# Reshaping a nanobody against a mycobacterial NTF2 family protein

The target, a nuclear transport factor 2 (NTF2) family protein from Mycobacteroides abscessus: MAALVPPLLASCAPRLSPEEEVRRDFDKRVEAYNAGDLARYNSFLCPSFISAINNSGLNTEPEKNLKDGLAAKGKLVVAGFDQVNISGDTATANVLLEYEKISTDVSYHPVMMTFKRANGTWKQCQI

The starting nanobody: QVQLQESGGGLVQAGGSLRVSCAASGRLTSSYVMAWFRQAPGKEREFLAAMNWDGTTKYGDSVRGRFTISRDYAKNSVDLQLDGLRPEDTAVYYCAAIRREERGGPGFFRIYWGQGTQVTVSS

Computed backbone of the complex, before any changes:
């Protein structure tokens, strides 16, 4: 009896396209933020990114800022995620984020983010 | 968009000095922190110095007292003076421009990196 199903359909897990993997990992990062899990949130950032923000003086109270932000602004929502471009282990995506509770006096617009794949995870390395 | 270009790298004898410069091709606003990093082969990028808009500075422990970050308004650049250089300072030196990105959420930042300039310190 010959195999009726191609090997691709018999894989151990569904294979996501690289574009879908980038979105998956970004969604996990947002989930971590919304759960107040700063350590997991940071695990989706490249080491160079983390070093830059931690040494910039701009990230002085991250646990407090996360807690206060959630209380005041509500959860972070991915309102747009498009123009995903993959080049090997590098990706870019046009991302729009909004806050659940805020009718904003801050201009919301998409931000092009750059990601690099490391150890099976797409991590943000720069804008 | 901000684009950064480093210059001023080269070969220098131990104990010598170099000045590396970071020129911006876009407008840097008051919200940016300018920083210098370096990366030796096989190592992670190491923080060296940062300067925020108001001129406040921060230095990495390994270079405190030897390196000085400054702004050169005439050249529209942020410079790093490298004094007392040692062979272990050999690396590619990178400039970064860092700011908060409120549109990307409270924990989001925007970072632009330059291409790097090689500094080689011989014994």
């Amino acid at each position: 009896m010959a195999a009726l199903v191609p090997p691709l359909l018999a894989s151990c897990a569904p294979r996501l396209s690289p574009e879908e993997e980038v979105r998956r990992d970004f969604d996990k990062r947002v989930e971590a933020y919304n759960a107040g899990d700063l350590a997991r949130y940071n695990s989706f950032l490249c080491p160079s990114f983390i070093s830059a923000i931690n040494n910039s003086g701009l990230n002085t109270e991250p646990e407090k800022n996360l807690k206060d932000g959630l209380a005041a602004k509500g959860k972070l929502v991915v309102a747009g995620f498009d123009q995903v471009n993959i080049s090997g282990d590098t990706a870019t995506a046009n991302v729009l984020l909004e806050y659940e509770k805020i009718s904003t006096d801050v201009s919301y617009h998409p931000v092009m983010m750059t990601f690099k794949r490391a150890n099976g995870t797409w991590k943000q390395c720069q804008i | 968009q901000v684009q950064l270009q480093e210059s001023g790298g080269g070969l220098v004898q131990a104990g010598g000095s170099l000045r590396v410069s970071c020129a911006a091709s876009g407008r840097l606003t008051s919200s940016y922190v300018m920083a210098w990093f370096r990366q030796a082969p096989g190592k992670e990028r190491e923080f060296l110095a940062a300067m925020n808009w108001d001129g406040t500075t921060k230095y990495g422990d390994s270079v405190r007292g030897r390196f000085t970050i400054s702004r050169d308004y005439a050249k529209n650049s942020v410079d790093l003076q490298l004094d007392g250089l040692r062979p272990e300072d050999t690396a590619v030196y990178y400039c970064a421009a860092i700011r908060r990105e409120e549109r990307g959420g409270p924990g989001f930042f925007r970072i632009y990196w330059g291409q790097g300039t090689q500094v080689t310190v011989s014994s």

The site centres on a helical stretch of the target, from S48 to S56, and the loop residues L58 and N59 that follow it. Target Y33, Y41, L76, L97 and the terminal I127 also take part. The nanobody meets this surface with its long CDR3, helped by CDR1, CDR2 and the framework. Numbering is sequential along each chain and follows no antibody scheme.

All structures and effects here come from comparing computed models, not from measurement. Each mutant is built from the incumbent, the best design so far, and judged against it.

## CDR3 and its surroundings

True or false: I to V at position 98, E to G at 101 and E to D at 102 together change binding very little.

Prediction: True, and the starting design stays. Binder V98 keeps the contact with target S56 and trades target A52 for I53, so a slightly smaller hydrophobic side chain appears to fit. The two binder glutamates only graze the target, and their replacements make no lasting contact.

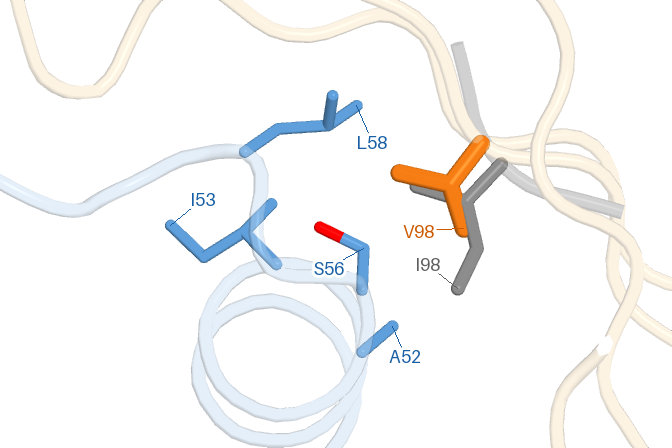
I to V at position 98 near target A52, I53, S56 and L58, with the old side chain gray, the new one orange and target residues blue. Throughout, dashed lines are the polar contacts of just the one model drawn; the description keeps to bonds found in a majority of the models.

Claim: the mutant with G to E at position 107 and F to P at 109 binds better than the incumbent. Agree or disagree?

Prediction: Disagree; it binds far worse, with no reliable placement on the target. In the incumbent, binder G107 hydrogen bonds through its backbone to target Y41, and binder F109 lies against target F49, I53, L58 and N59. Glutamate may crowd the loop, while proline gives up the aromatic ring and constrains the backbone.

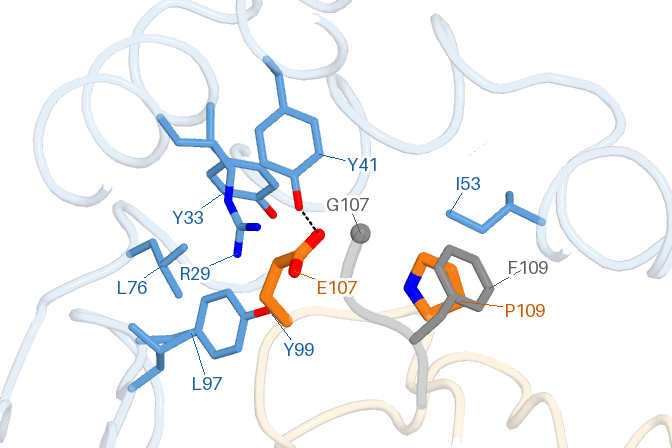
Substitutions at 107 and 109, with target Y33, Y41, I53 and L97.

Would Y to H at position 32, R to S at 99 and E to G at 101 make binding worse or better?

Prediction: Better, and this mutant becomes the incumbent. None of the new residues holds the target firmly: binder S99 brushes target L58, as the arginine does, while H32 and G101 have no steady partner. Elsewhere, binder I111 gains a backbone hydrogen bond with target I127, binder Y112 settles against that same residue, and binder R103 bonds to the backbone of target S107. The benefit may come indirectly, through loop shape.

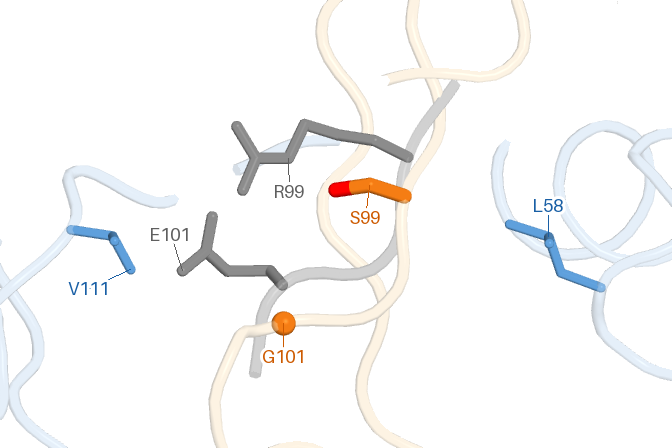
Substitutions at 99 and 101, with target L58 and V111.

Is binding preserved, improved or reduced following I to L at position 98, R to Y at 100 and Y to R at 112?

Prediction: Greatly reduced, and the mutant cannot be docked with confidence. Three working contacts are disturbed at once: binder I98 with target A52 and S56, binder R100's hydrogen bond to the backbone of target L58, and binder Y112 with target I127. Tyrosine may lack the flexible reach that lets arginine find a backbone carbonyl.

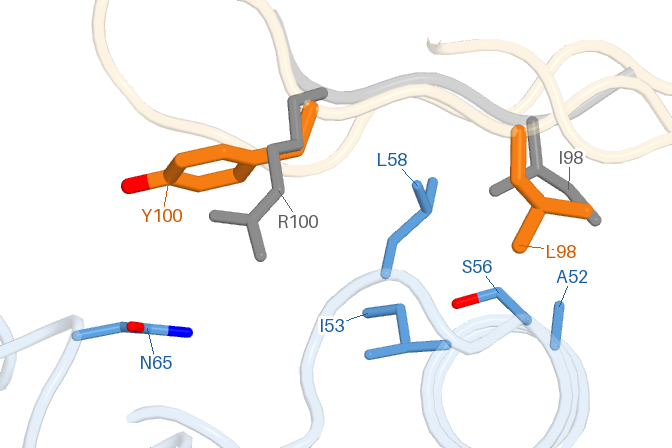
Substitutions at 98 and 100, with target A52, S56 and L58.

## The CDR2 face

True or false: A to Q at position 50 with K to H at 58 changes binding very little.

Prediction: False; binding deteriorates sharply, and no dependable complex emerges. Both binder positions face target N55, which A50 skims and K58 hydrogen bonds. Glutamine may need more room than is available, and the shorter histidine may miss the bond.

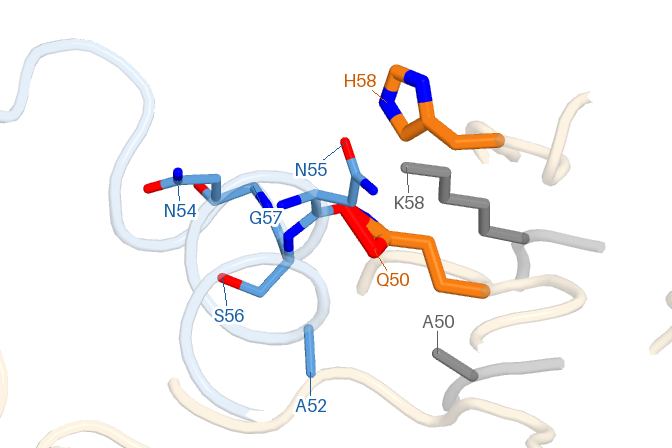
Substitutions at 50 and 58, with target N54, N55 and S56.

## The CDR3 tip and flanks

Claim: the mutant with E to D at position 102 and G to F at 105 is a better binder. Agree or disagree?

Prediction: Agree, it binds far better and takes over as incumbent. Binder D102 only brushes target K73 and Y99, and binder F105 only Y99. The larger changes lie next door: binder R103 leaves target S107 and Y108 for a salt bridge with target D105 and contact with target I102, while binder P106 gains target E98. The pair plausibly reshapes the loop, since replacing glycine narrows the backbone's options, but neither substitution is tested alone.

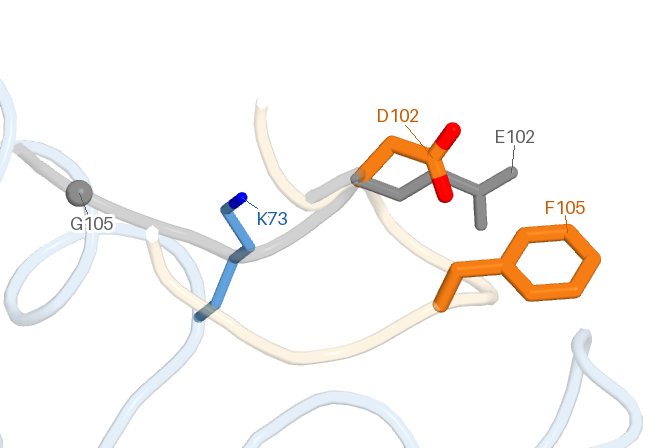
Substitutions at 102 and 105 in an overlay of the two designs, with target K73.

Would S to W at position 99 and R to M at 110 make binding worse or better?

Prediction: Much worse. Binder M110 rests against target V111 and I127, more contact than the arginine makes, but W99 finds no steady partner. Meanwhile binder F108 loses target Y33 and L66, and binder R103 loses target I102. A local hydrophobic gain seems unable to offset disruption along the loop.

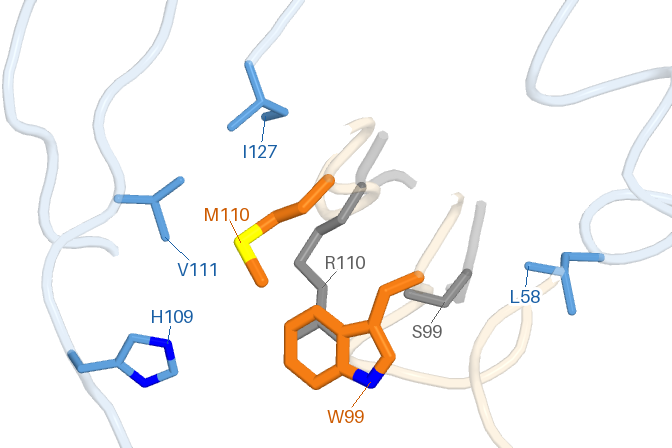
Substitutions at 99 and 110, with target L58, V111 and I127.

Is binding preserved, improved or reduced following D to S at position 102, R to G at 103 and P to K at 106?

Prediction: Greatly reduced. Binder S102 has no lasting contact, and G103 has no side chain to pair with target D105. Binder P106 nestles among target L97, E98, Y99 and Y108, whereas lysine merely grazes target K73 and Y99. Binder F105 finds new hydrophobic partners, but binder F108 loses target P62, N65 and L66, suggesting that the whole tip rearranges.

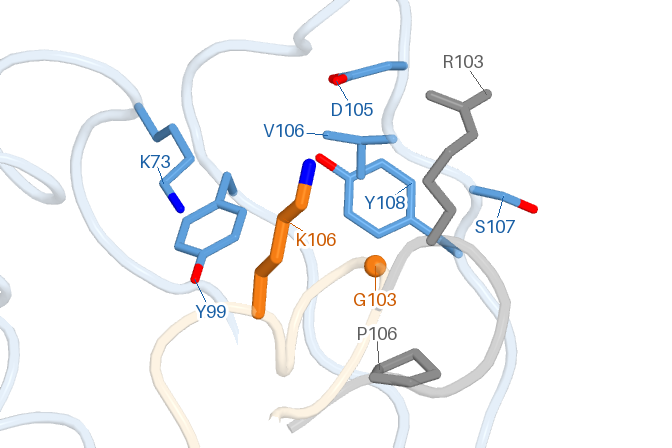
Substitutions at 103 and 106 in an overlay, with target K73, Y99, D105 and Y108.

## CDR1, CDR2 and CDR3 around the target helix

True or false: V to F at position 33 with K to Q at 58 changes binding very little.

Prediction: False; binding deteriorates greatly, leaving the binder's position uncertain. Binder V33 fits against target S56 and L58, where a phenyl ring may be too bulky. Glutamine can form hydrogen bonds, but it is shorter than lysine and may not reach target N55.

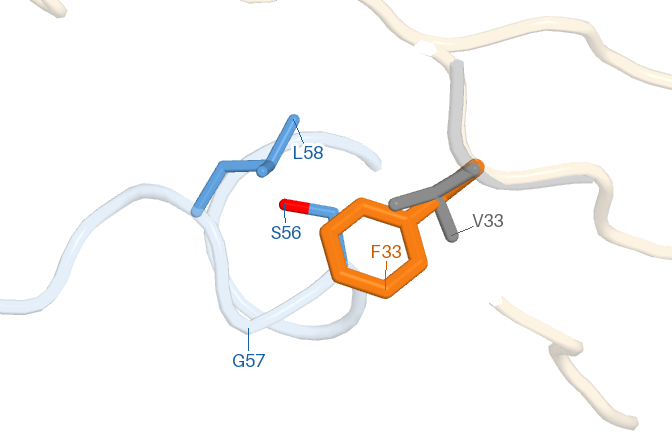
V to F at position 33 in an overlay, with target S56, G57 and L58.

Claim: the mutant with D to S at position 102 and F to P at 109 beats the incumbent. Agree or disagree?

Prediction: Disagree; it binds far worse, in a shifted pose. Binder P109 keeps target I53 but not F49, L58 or N59, and S102 loses the light contacts of the aspartate. Binder F105 moves to target Y33, Y41 and L76, and binder R103's salt bridge breaks. Losing the ring at 109 is the likelier cause, given how much hydrophobic surface it covers.

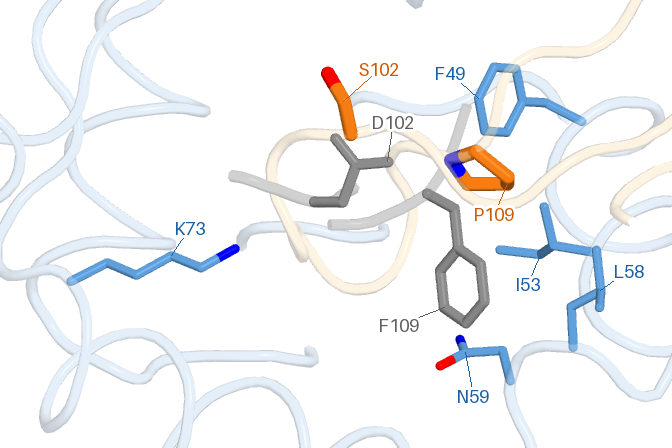
Substitutions at 102 and 109, with target F49, I53, L58 and K73.

Would V to A at position 33, I to V at 98 and F to L at 105 make binding worse or better?

Prediction: Much worse, and the pose moves. Binder A33 and V98 keep their target partners, and L105 gains target Y33 and L76. Yet the binder's framework residues E44 and R45 let go of target P47 and S48, and binder R103 loses target I102. V98 appears in the neutral mutant earlier, so suspicion leans toward positions 33 and 105.

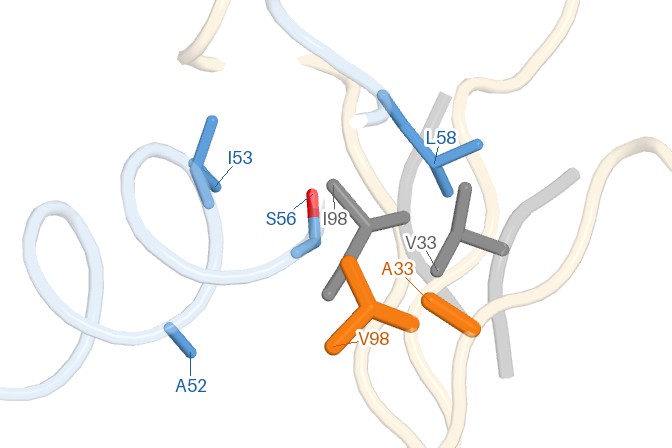
Substitutions at 33 and 98, with target A52, I53, S56 and L58.

Is binding preserved, improved or reduced following N to T at position 52, G to K at 101 and R to H at 110?

Prediction: Reduced. Binder T52 skims target S56 just as asparagine does, H110 sits more closely against target I127, and K101 loses the glycine's slight contact with target K73 and Y99. Binder R103 gives up both target I102 and its salt bridge with target D105, which may explain the decline.

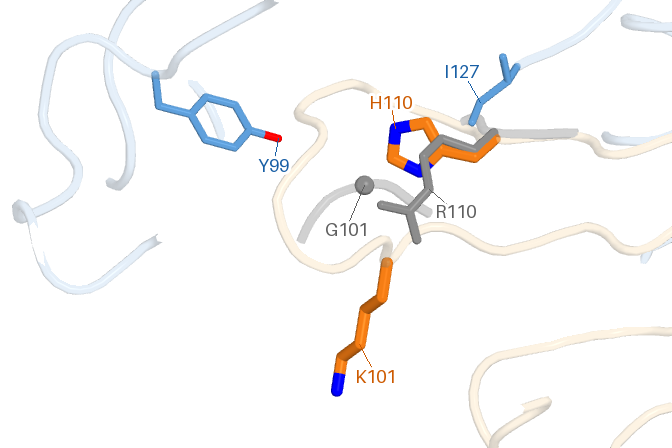
Substitutions at 101 and 110, with target Y99 and I127.

## Along the CDR3 loop

True or false: P to E at position 106, F to W at 108 and F to N at 109 together change binding very little.

Prediction: False; binding deteriorates severely, with no trustworthy pose. In the incumbent, binder F108 sits among target Y33, Y41, P62, N65 and L66, with binder P106 and F109 covering largely nonpolar patches on either side. Glutamate and asparagine are probably poor matches for those patches, and they obscure whether tryptophan alone would fit.

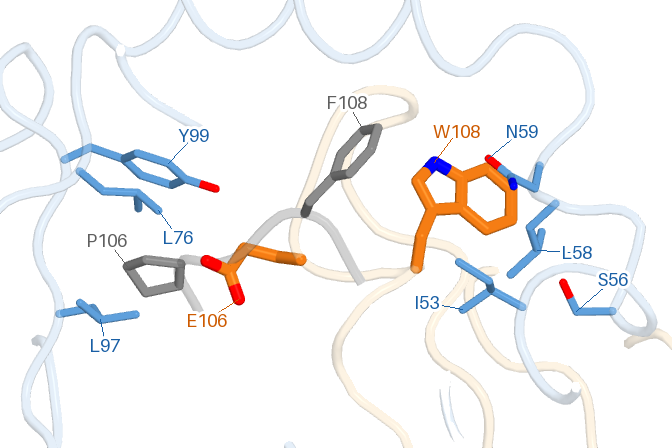
Substitutions at 106 and 108 in an overlay, with target I53, L58, L76 and L97.

Claim: the mutant with R to Y at position 100 and F to V at 109 is a better binder. Agree or disagree?

Prediction: Disagree; it binds far worse and finds no convincing placement. Both original residues hold target L58, arginine by its backbone and phenylalanine by nonpolar contact. Valine is hydrophobic but probably too small to span target F49, I53 and L58.

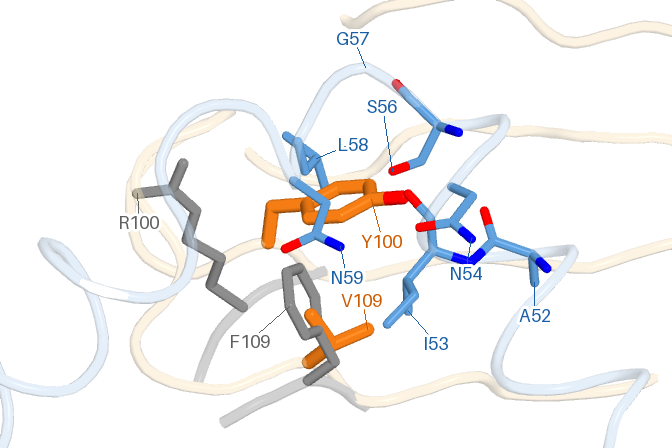
Substitutions at 100 and 109 in an overlay, with target I53, L58 and N59.

Would S to G at position 31, R to Y at 100 and F to P at 105 make binding worse or better?

Prediction: Much worse, and the model cannot settle on a complex. Binder S31 and F105 only brush target L58 and Y99 respectively, although proline could distort the loop. Every mutant carrying binder Y100 fares badly, which points to the arginine's hydrogen bond without isolating it.

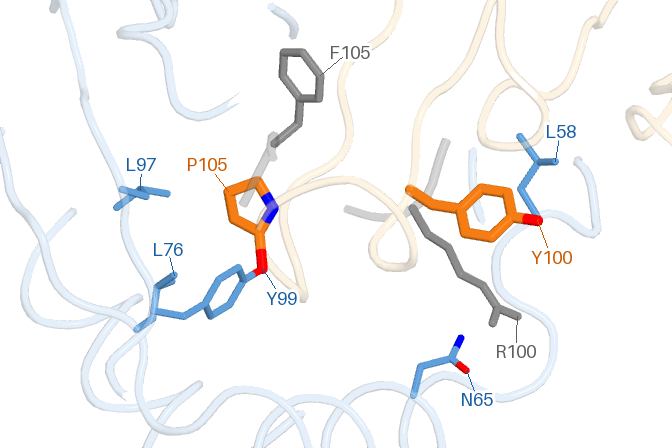
Substitutions at 100 and 105, with target L58, L97 and Y99.

Is binding preserved, improved or reduced following R to G at position 103, F to I at 108 and I to A at 111?

Prediction: Greatly reduced, with no credible docking. The substitutions remove the salt bridge to target D105, take away the ring beside target Y33 and Y41, and shorten the side chain covering target F49, A52 and I53. Any of these could contribute.

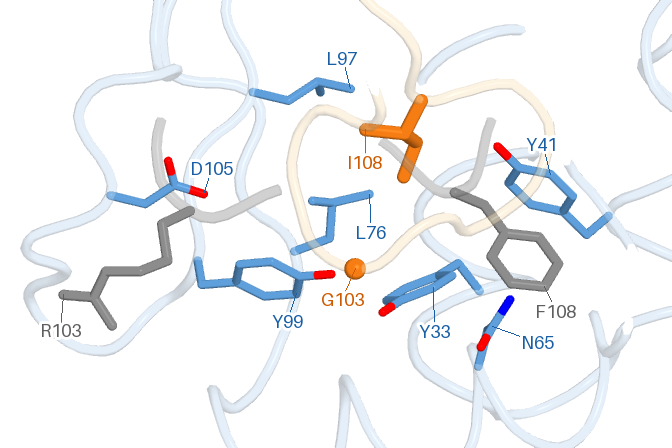
Substitutions at 103 and 108, with target Y33, Y41 and D105.

## What the target asks of a binder

The best design carries Y to H at position 32, R to S at 99, E to G at 101, E to D at 102 and G to F at 105. It is predicted to bind far better than the start, with a confidently modelled interface.

Its sequence: QVQLQESGGGLVQAGGSLRVSCAASGRLTSSHVMAWFRQAPGKEREFLAAMNWDGTTKYGDSVRGRFTISRDYAKNSVDLQLDGLRPEDTAVYYCAAISRGDRGFPGFFRIYWGQGTQVTVSS

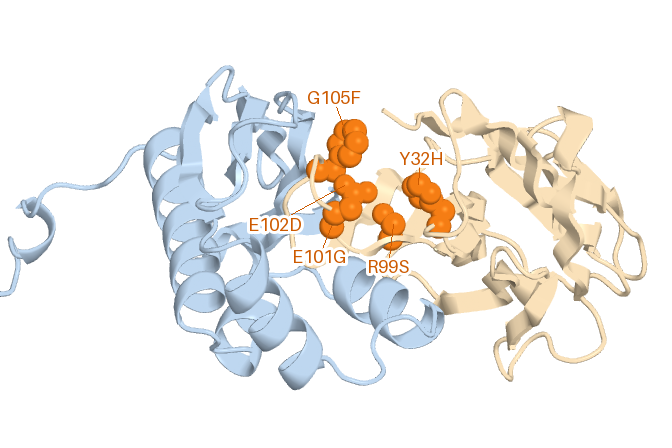
The final complex, target pale blue and binder pale orange, with side chains that differ from the start as orange spheres.

The predictions favor a hydrophobic CDR3 core: proline at binder 106 against target L97 to Y99, phenylalanine at 108 beside target Y33 and Y41, and phenylalanine at 109 with isoleucine at 111 over target F49 and I53. Compact aliphatic residues at binder 33 and 98 suit the surface around target S56, while binder F37, F47 and W113 support the helix contact.

They also favor long, basic side chains for polar anchoring: binder K58 to target N55, R100 to the backbone of target L58, and R103 to target D105. The retained substitutions hardly touch the target and probably help by positioning these contacts. Because substitutions always come in groups, single-position preferences remain inferences. The models argue against shrinking the aromatic residues, putting polar groups into the core, crowding positions 33 and 50, or adding peripheral contacts at the expense of CDR3's fit.